Changing a minibinder against MyD88, step by step

The target is myeloid differentiation primary response protein MyD88: MLPLAALNMRVRRRLSLFLNVRTQVAADWTALAEEMDFEYLEIRQLETQADPTGRLLDAWQGRPGASVGRLLELLTKLGRDDVLLELGPSIEEDCQKYIAAALEHHHHHH

The starting binder is: MSDEEDEDLDELEEFLDEFLRFLPLMMKILERHARRSSDDPDNPNDPEEDRLETLAELYDSVEELRDRLR

Backbone model:
Amino acid sequence: MLPLAALNMRVRRRLSLFLNVRTQVAADWTALAEEMDFEYLEIRQLETQADPTGRLLDAWQGRPGASVGRLLELLTKLGRDDVLLELGPSIEEDCQKYIAAALEHHHHHH
Amino acid sequence: MSDEEDEDLDELEEFLDEFLRFLPLMMKILERHARRSSDDPDNPNDPEEDRLETLAELYDSVEELRDRLR
Repeated sequence: MLPLAALNMRVRRRLSLFLNVRTQVAADWTALAEEMDFEYLEIRQLETQADPTGRLLDAWQGRPGASVGRLLELLTKLGRDDVLLELGPSIEEDCQKYIAAALEHHHHHH
Repeated sequence: MSDEEDEDLDELEEFLDEFLRFLPLMMKILERHARRSSDDPDNPNDPEEDRLETLAELYDSVEELRDRLR
């Protein structure tokens, strides 16, 4: 599973820009928090933060099942393909770097 | 073959399996977006169609690597 810590700051900042905005027609960070099984009072506490999406991801990172892949599944479920279109190239690039590093480690172990 | 190499390869195989799950999701999303862009006759070169081709090539490369690890 690709860990949330693999997301660079540019990706996380863009995610916040998309999800911190409250709209009547698109799911926001609170819908995401509900899918992550956060309790109502936890969501209300996060709502007091300057960057609730960022704080949500920080809190989720320590829970079982938290991953970039799961995040993308939830965003797809919530109808937020716009977020995936924006962030996809950066996530793909990060994954390719991980694979290259892992292959270098394996190759040099011989 | 060392036990350390076996563990490293198992971790890489698991990562590749997850990546192979992620890439088709991205390709499907890009296909939907590209179809909407192709309704514009004044934009024949869609960068997202180039992305689809790149992702398809990446998928094949990752799948080949994953299969070699099995």

All structures and outcomes here are computed predictions, untested by experiment.

The first step changes the binder by p.Glu4Leu, p.Asp8Ser and p.Arg32Lys. Glu4 has no lasting contact, Asp8 hydrogen-bonds to target His105, and Arg32 forms a salt bridge with target Asp81. Predicted binding is about level with the parent sequence, the best design so far, which stays. Leu4 and Ser8 sit free and Lys32 only grazes Asp81, so neither polar link seems essential here.

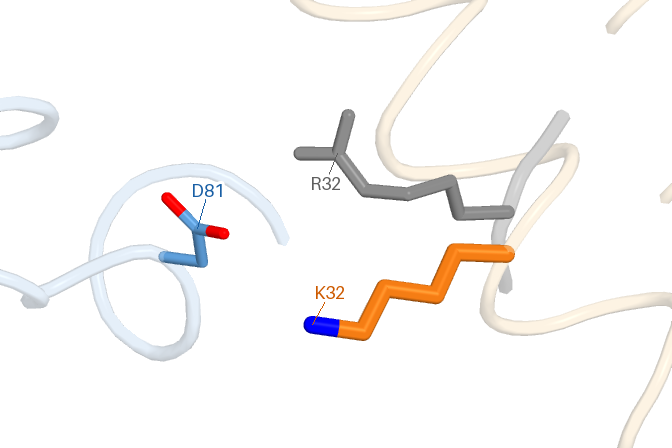
p.Arg32Lys beside target Asp81, with the old side chain gray, the new one orange and target residues blue. The close-ups each come from a single predicted structure, whose polar contacts are dashed; the text follows the consensus of the predictions, so the two can differ.

Next come p.Phe15Met, p.Leu23Tyr and p.Leu25Ile. Phe15 rests against target Leu2, Cys95, Tyr98 and Ile99, Leu23 is free, and Leu25 grazes target Leu72 and Thr76. The variant is predicted to associate about as readily as the parent sequence and is set aside. The pose shifts, Met15 trades Cys95 for target Met1, and binder Glu18 gains hydrogen bonds to target Ser67 and Gly69. Losses at binder Phe22 and Leu30 may offset these gains.

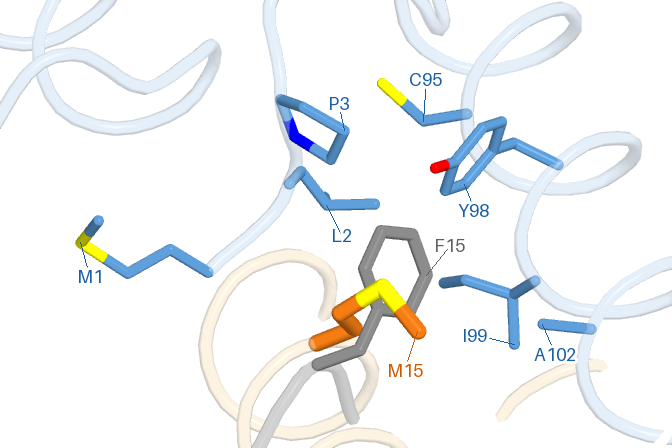
p.Phe15Met among target Met1, Leu2, Cys95, Tyr98 and Ile99.

In the binder's second helix, p.Leu58Gly removes a side chain that lies against target Gln96. The model expects diminished binding and cannot place this variant reliably. Glycine probably costs both packing and helix stability.

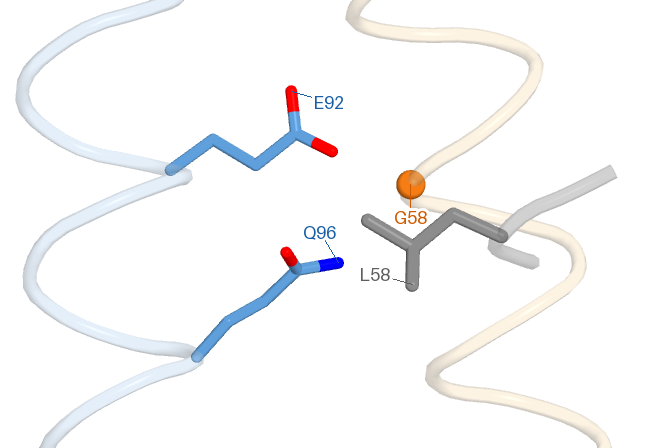
p.Leu58Gly near target Glu92 and Gln96.

Now p.Glu5Gly joins p.Phe15Met and p.Leu25Ile. Glu5 hydrogen-bonds to target His110, while Phe15 and Leu25 start from the contacts described above. Together they make predicted binding much stronger, and this becomes the parent sequence. Gly5 and Ile25 touch the target lightly, Met15 meets target Met1, Leu2 and Tyr98, and binder Glu18 again bonds to target Ser67 and Gly69. The earlier Met15 and Ile25 variant had similar contacts, so the benefit may depend on adding Gly5 or keeping Leu23.

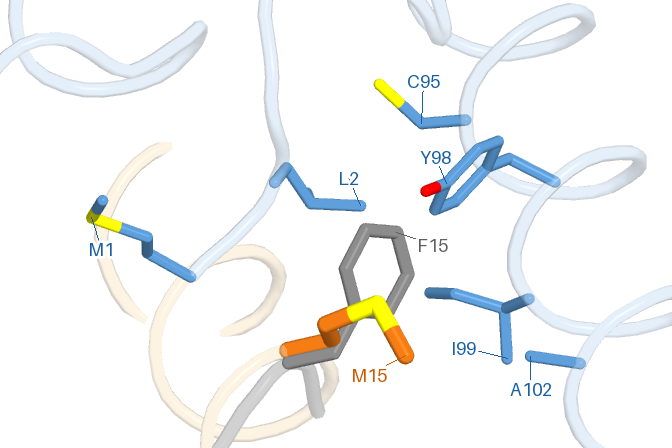
p.Phe15Met with target Met1, Leu2, Cys95 and Tyr98.

The binder is then altered by p.Leu12Lys, p.Met26Tyr and p.Ile29Val. Leu12 contacts target Ala102, Leu103 and His106, Met26 contacts target Leu84 and Gly88, and Ile29 contacts target Asp81, Leu84 and Leu85. Its modelled grip loosens greatly, leaving no dependable pose. Added charge, extra bulk and a shorter side chain could each disturb these largely hydrophobic patches.

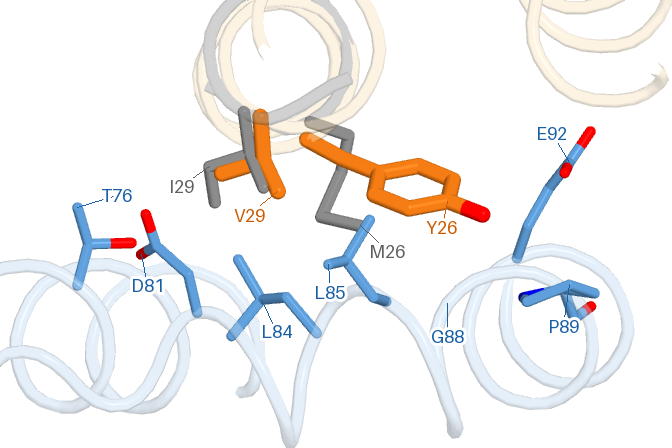
p.Ile29Val and p.Met26Tyr near target Asp81, Leu84, Leu85 and Gly88.

With p.Leu58Asp, an acid replaces the leucine beside target Gln96. Predicted binding is weakened. Asp58 still reaches Gln96 but sits near the like charge of target Glu92. Repulsion may contribute, though the glycine result suggests that losing leucine is costly in itself.

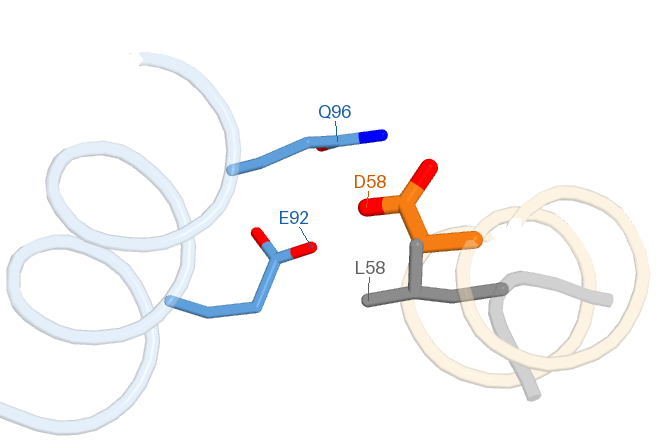
p.Leu58Asp beside target Glu92 and Gln96.

The change p.Leu12Gly strips the side chain facing target Ala102, Leu103 and His106. This variant is expected to associate less readily than the parent sequence. Gly12 only brushes Leu103, and although binder Leu69 now reaches that residue, it apparently cannot replace the lost hydrophobic bulk.

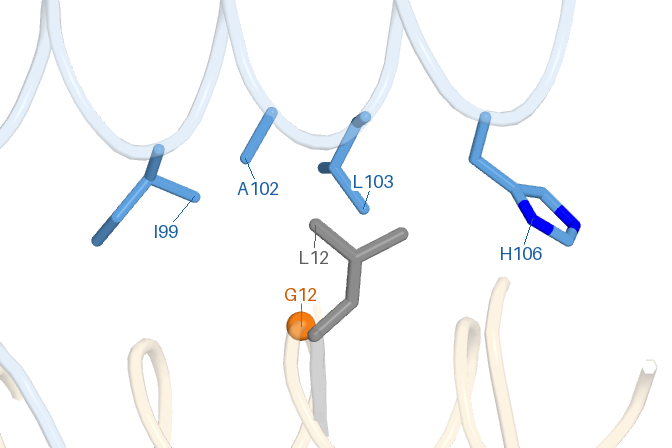
p.Leu12Gly facing target Ala102, Leu103 and His106.

Another step combines p.Leu9Lys, p.Glu18Asp and p.Leu23Phe. Leu9 leans on target His106, and Leu23 now touches target Glu92. Glu18 hydrogen-bonds to target Ser67 and the backbone of Leu2 and Gly69. The model expects sharply diminished binding and finds no trustworthy arrangement, so there are no contacts to show which change is responsible.

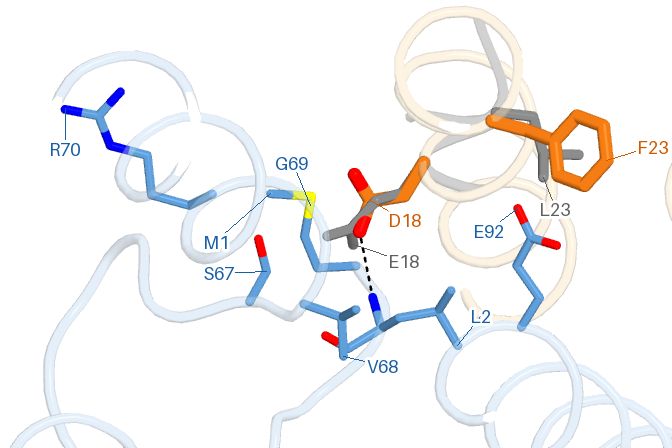
p.Glu18Asp and p.Leu23Phe near target Leu2, Ser67, Gly69 and Glu92.

Here p.Glu18Asp comes with p.Leu12Ile and p.Phe19Leu. Glu18 and Leu12 start as before, and Phe19 lies across target Glu92, Cys95, Gln96 and Ile99. Predicted binding is hardly different, so the parent sequence stays. Asp18 keeps the hydrogen bonds, Ile12 holds target Ala102 and Leu103, and Leu19 makes only slight contact. A new salt bridge from binder Arg21 to target Glu73 may help compensate.

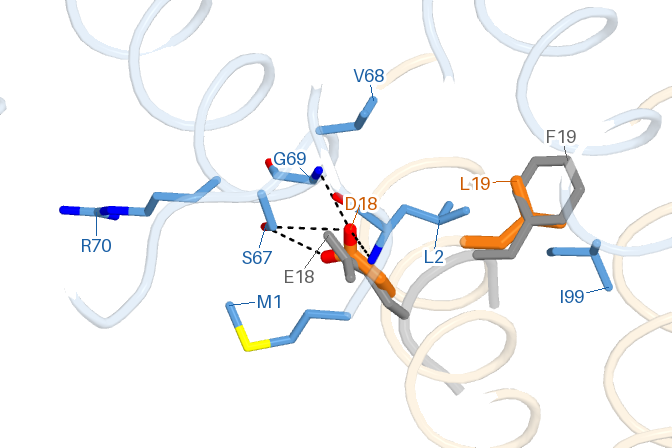
p.Glu18Asp and p.Phe19Leu with target Leu2, Ser67, Gly69 and Ile99.

The binder next takes p.Glu14Gly, p.Phe19Trp and p.Leu30Pro. Glu14 skims target Met1, Phe19 covers the patch around target Cys95, and Leu30 contacts target Leu85. The computed grip loosens. Trp19 keeps most of that patch, but both Pro30 and binder His33 lose Leu85. Proline and glycine may be unsettling the first helix.

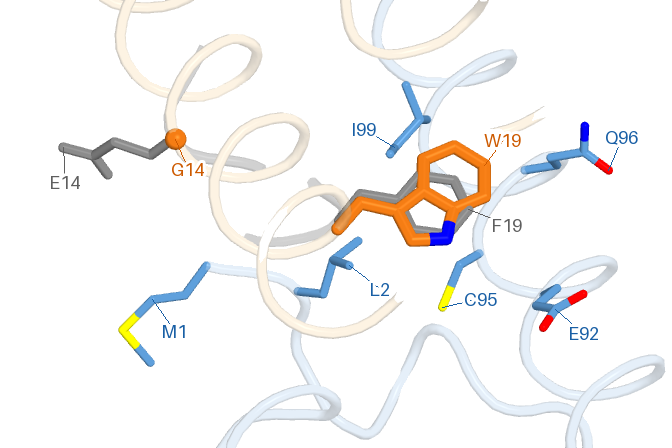
p.Phe19Trp and p.Glu14Gly near target Met1, Leu2, Cys95, Gln96 and Ile99.

Near the binder's amino terminus, p.Ser2Gly alters a loop residue with no lasting target contact. Predicted binding is essentially unchanged, and the change is not kept. Gly2 is also free, which probably explains the indifference, although binder Leu30 slips off target Leu85.

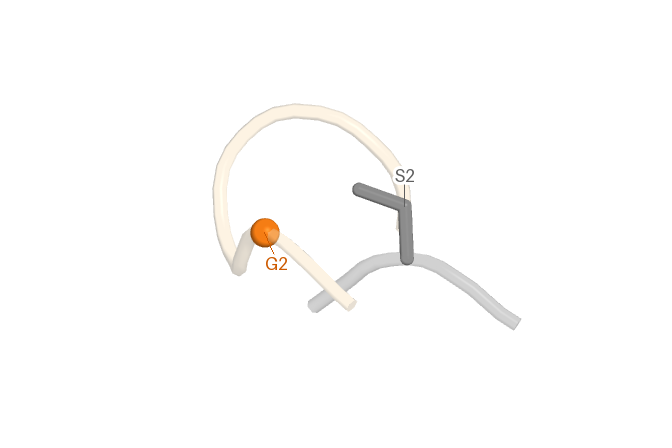
p.Ser2Gly, with the old binder laid onto the new pose and no target residue close enough to draw.

Then come p.Ser2Glu, p.Glu4Asn and p.Arg51Gln. Only Arg51 engages the target, lying against Pro89 and forming a salt bridge with Glu92. The variant is predicted to associate less readily. None of the new residues holds a contact, making the lost charge pair a plausible, though not isolated, cause.

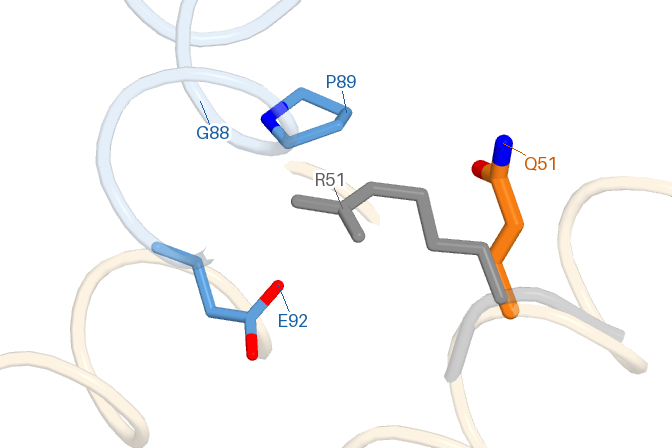
p.Arg51Gln near target Pro89 and Glu92.

On its own, p.Leu12Ile reshapes the side chain against target Ala102, Leu103 and His106. The model expects improved binding, and this becomes the parent sequence. Ile12 keeps Ala102 and Leu103 while releasing His106. Its branching may fit better, but the contacts alone do not explain the gain.

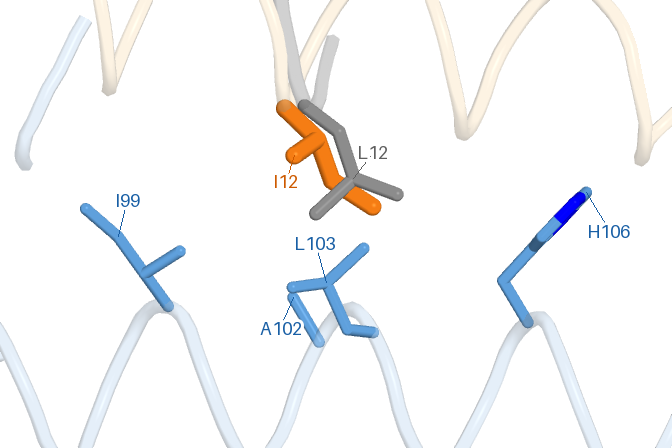
p.Leu12Ile with target Ala102, Leu103 and His106.

The next changes are p.Gly5Ser, p.Phe19Leu and p.Asp39Pro. The Gly5 backbone now hydrogen-bonds to target His110, Phe19 spans its usual patch, and Asp39 sits free in a loop. They make predicted binding weaker. Ser5 still bonds to His110, but Leu19 merely grazes target Leu2 and Ile99, and binder Leu65 leaves target Leu103. Thinner packing may go uncompensated this time.

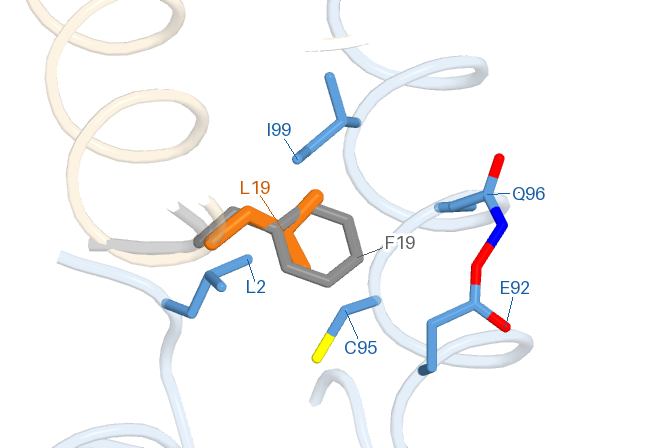
p.Phe19Leu near target Leu2, Cys95 and Ile99.

The binder is altered by p.Phe19Tyr, p.Ile25Glu and p.Leu30His. Phe19 covers the same patch, Ile25 brushes target Glu73 and Thr76, and Leu30 meets target Leu85. Its predicted grip slackens. Tyr19 adds hydrogen bonds to target Gln96 and the Glu92 backbone, and His30 keeps Leu85. However, Glu25 loses touch and binder Met15, Phe22 and Leu23 shed contacts, which may outweigh the new bonds.

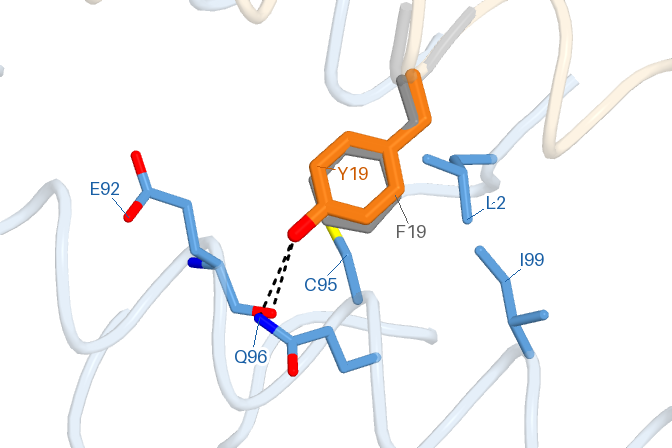
p.Phe19Tyr with target Glu92, Cys95, Gln96 and Ile99.

Now consider p.Leu9Gln, p.Arg32Ala and p.Leu69Lys. Leu9 rests on target His106, Arg32 pairs with target Asp81, and Leu69 skims target Leu103. Predicted binding is greatly weakened. Gln9 keeps only a faint contact, while Ala32 and Lys69 keep none, so both ends of the interface probably lose support.

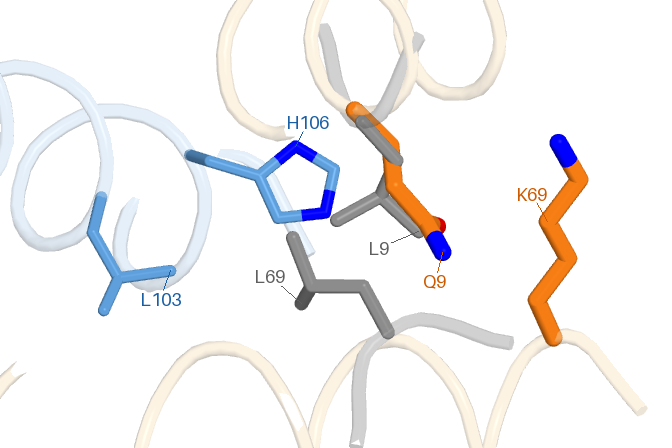
p.Leu9Gln and p.Leu69Lys near target Leu103 and His106.

In p.Gly5Ser, p.Glu18Leu and p.Phe19Ser, the old residues supply the bond to target His110, the bonds around target Ser67, and the ring over target Cys95 and Ile99. The variant is expected to associate far less readily, and its placement is uncertain. Leucine's side chain cannot hydrogen-bond and serine covers little surface, so neighboring anchors likely disappear together.

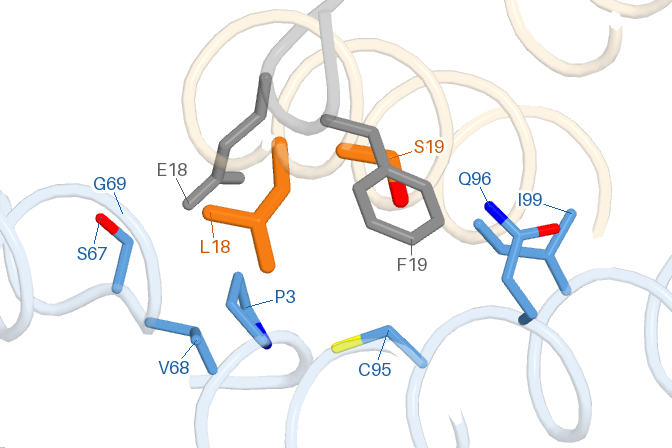
p.Glu18Leu and p.Phe19Ser near target Ser67, Gly69, Cys95 and Ile99.

The binder then receives p.Asp8Glu, p.Glu14Ser and p.Pro47Ala. Asp8 now lies against target His106, Glu14 skims target Met1, and Pro47 is free in the second helix. The model expects improved binding, and all three are kept. Glu8 hydrogen-bonds to His106 and Ser14 to the Met1 backbone, while Ala47 stays off the target. Either new bond, or a steadier helix, could account for the gain.

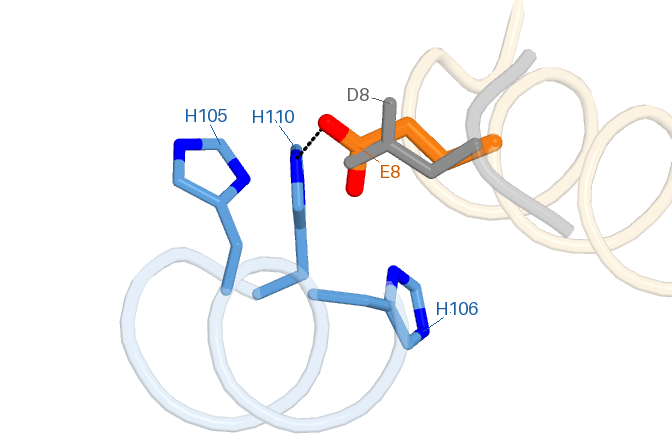
p.Asp8Glu beside target His105, His106 and His110.

This design is the best overall and is predicted to bind far better than the start. It carries p.Glu5Gly, p.Asp8Glu, p.Leu12Ile, p.Glu14Ser, p.Phe15Met, p.Leu25Ile and p.Pro47Ala.

Its sequence is: MSDEGDEELDEIESMLDEFLRFLPIMMKILERHARRSSDDPDNPNDAEEDRLETLAELYDSVEELRDRLR

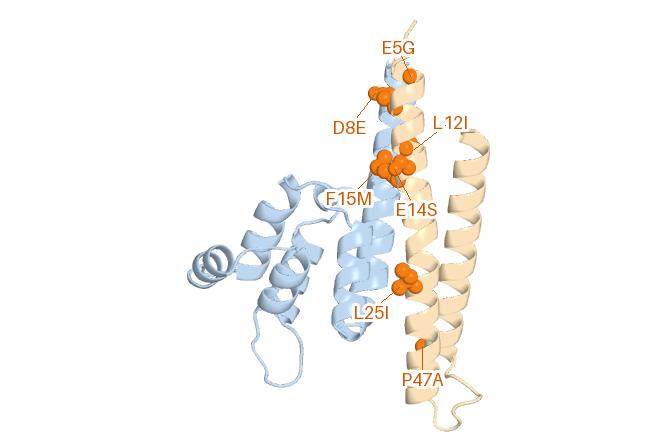
The final complex, with the target pale blue, the binder pale orange and changed side chains as orange spheres.

The predictions favor a hydrophobic stripe along the binder's first helix. Ile12 fits target Ala102 and Leu103, Met15 and Phe19 flank target Ile99, Phe22 reaches target Leu2, Val68, Leu72 and Cys95, and Met26 and Ile29 cover the surface around target Leu84. The second helix supports this with Leu58 against target Glu92 and Gln96, and Leu65 against target Leu103.

Around that stripe, the predictions favor an acid at binder position 18 for target Ser67 and nearby backbone, a small hydrogen-bonding residue at 14, and arginines at 32 and 51 opposite target Asp81 and Glu92. Binder Glu8 and Leu9 engage target His106, but that histidine run resembles a purification tag, so these contacts may not carry over to native MyD88.

The clearest things to avoid are glycine at binder positions 12 and 58 and aspartate at 58. Polar replacements for Leu9, substitutes for Phe19 and proline at 30 also call for caution, though they were only modelled alongside other changes.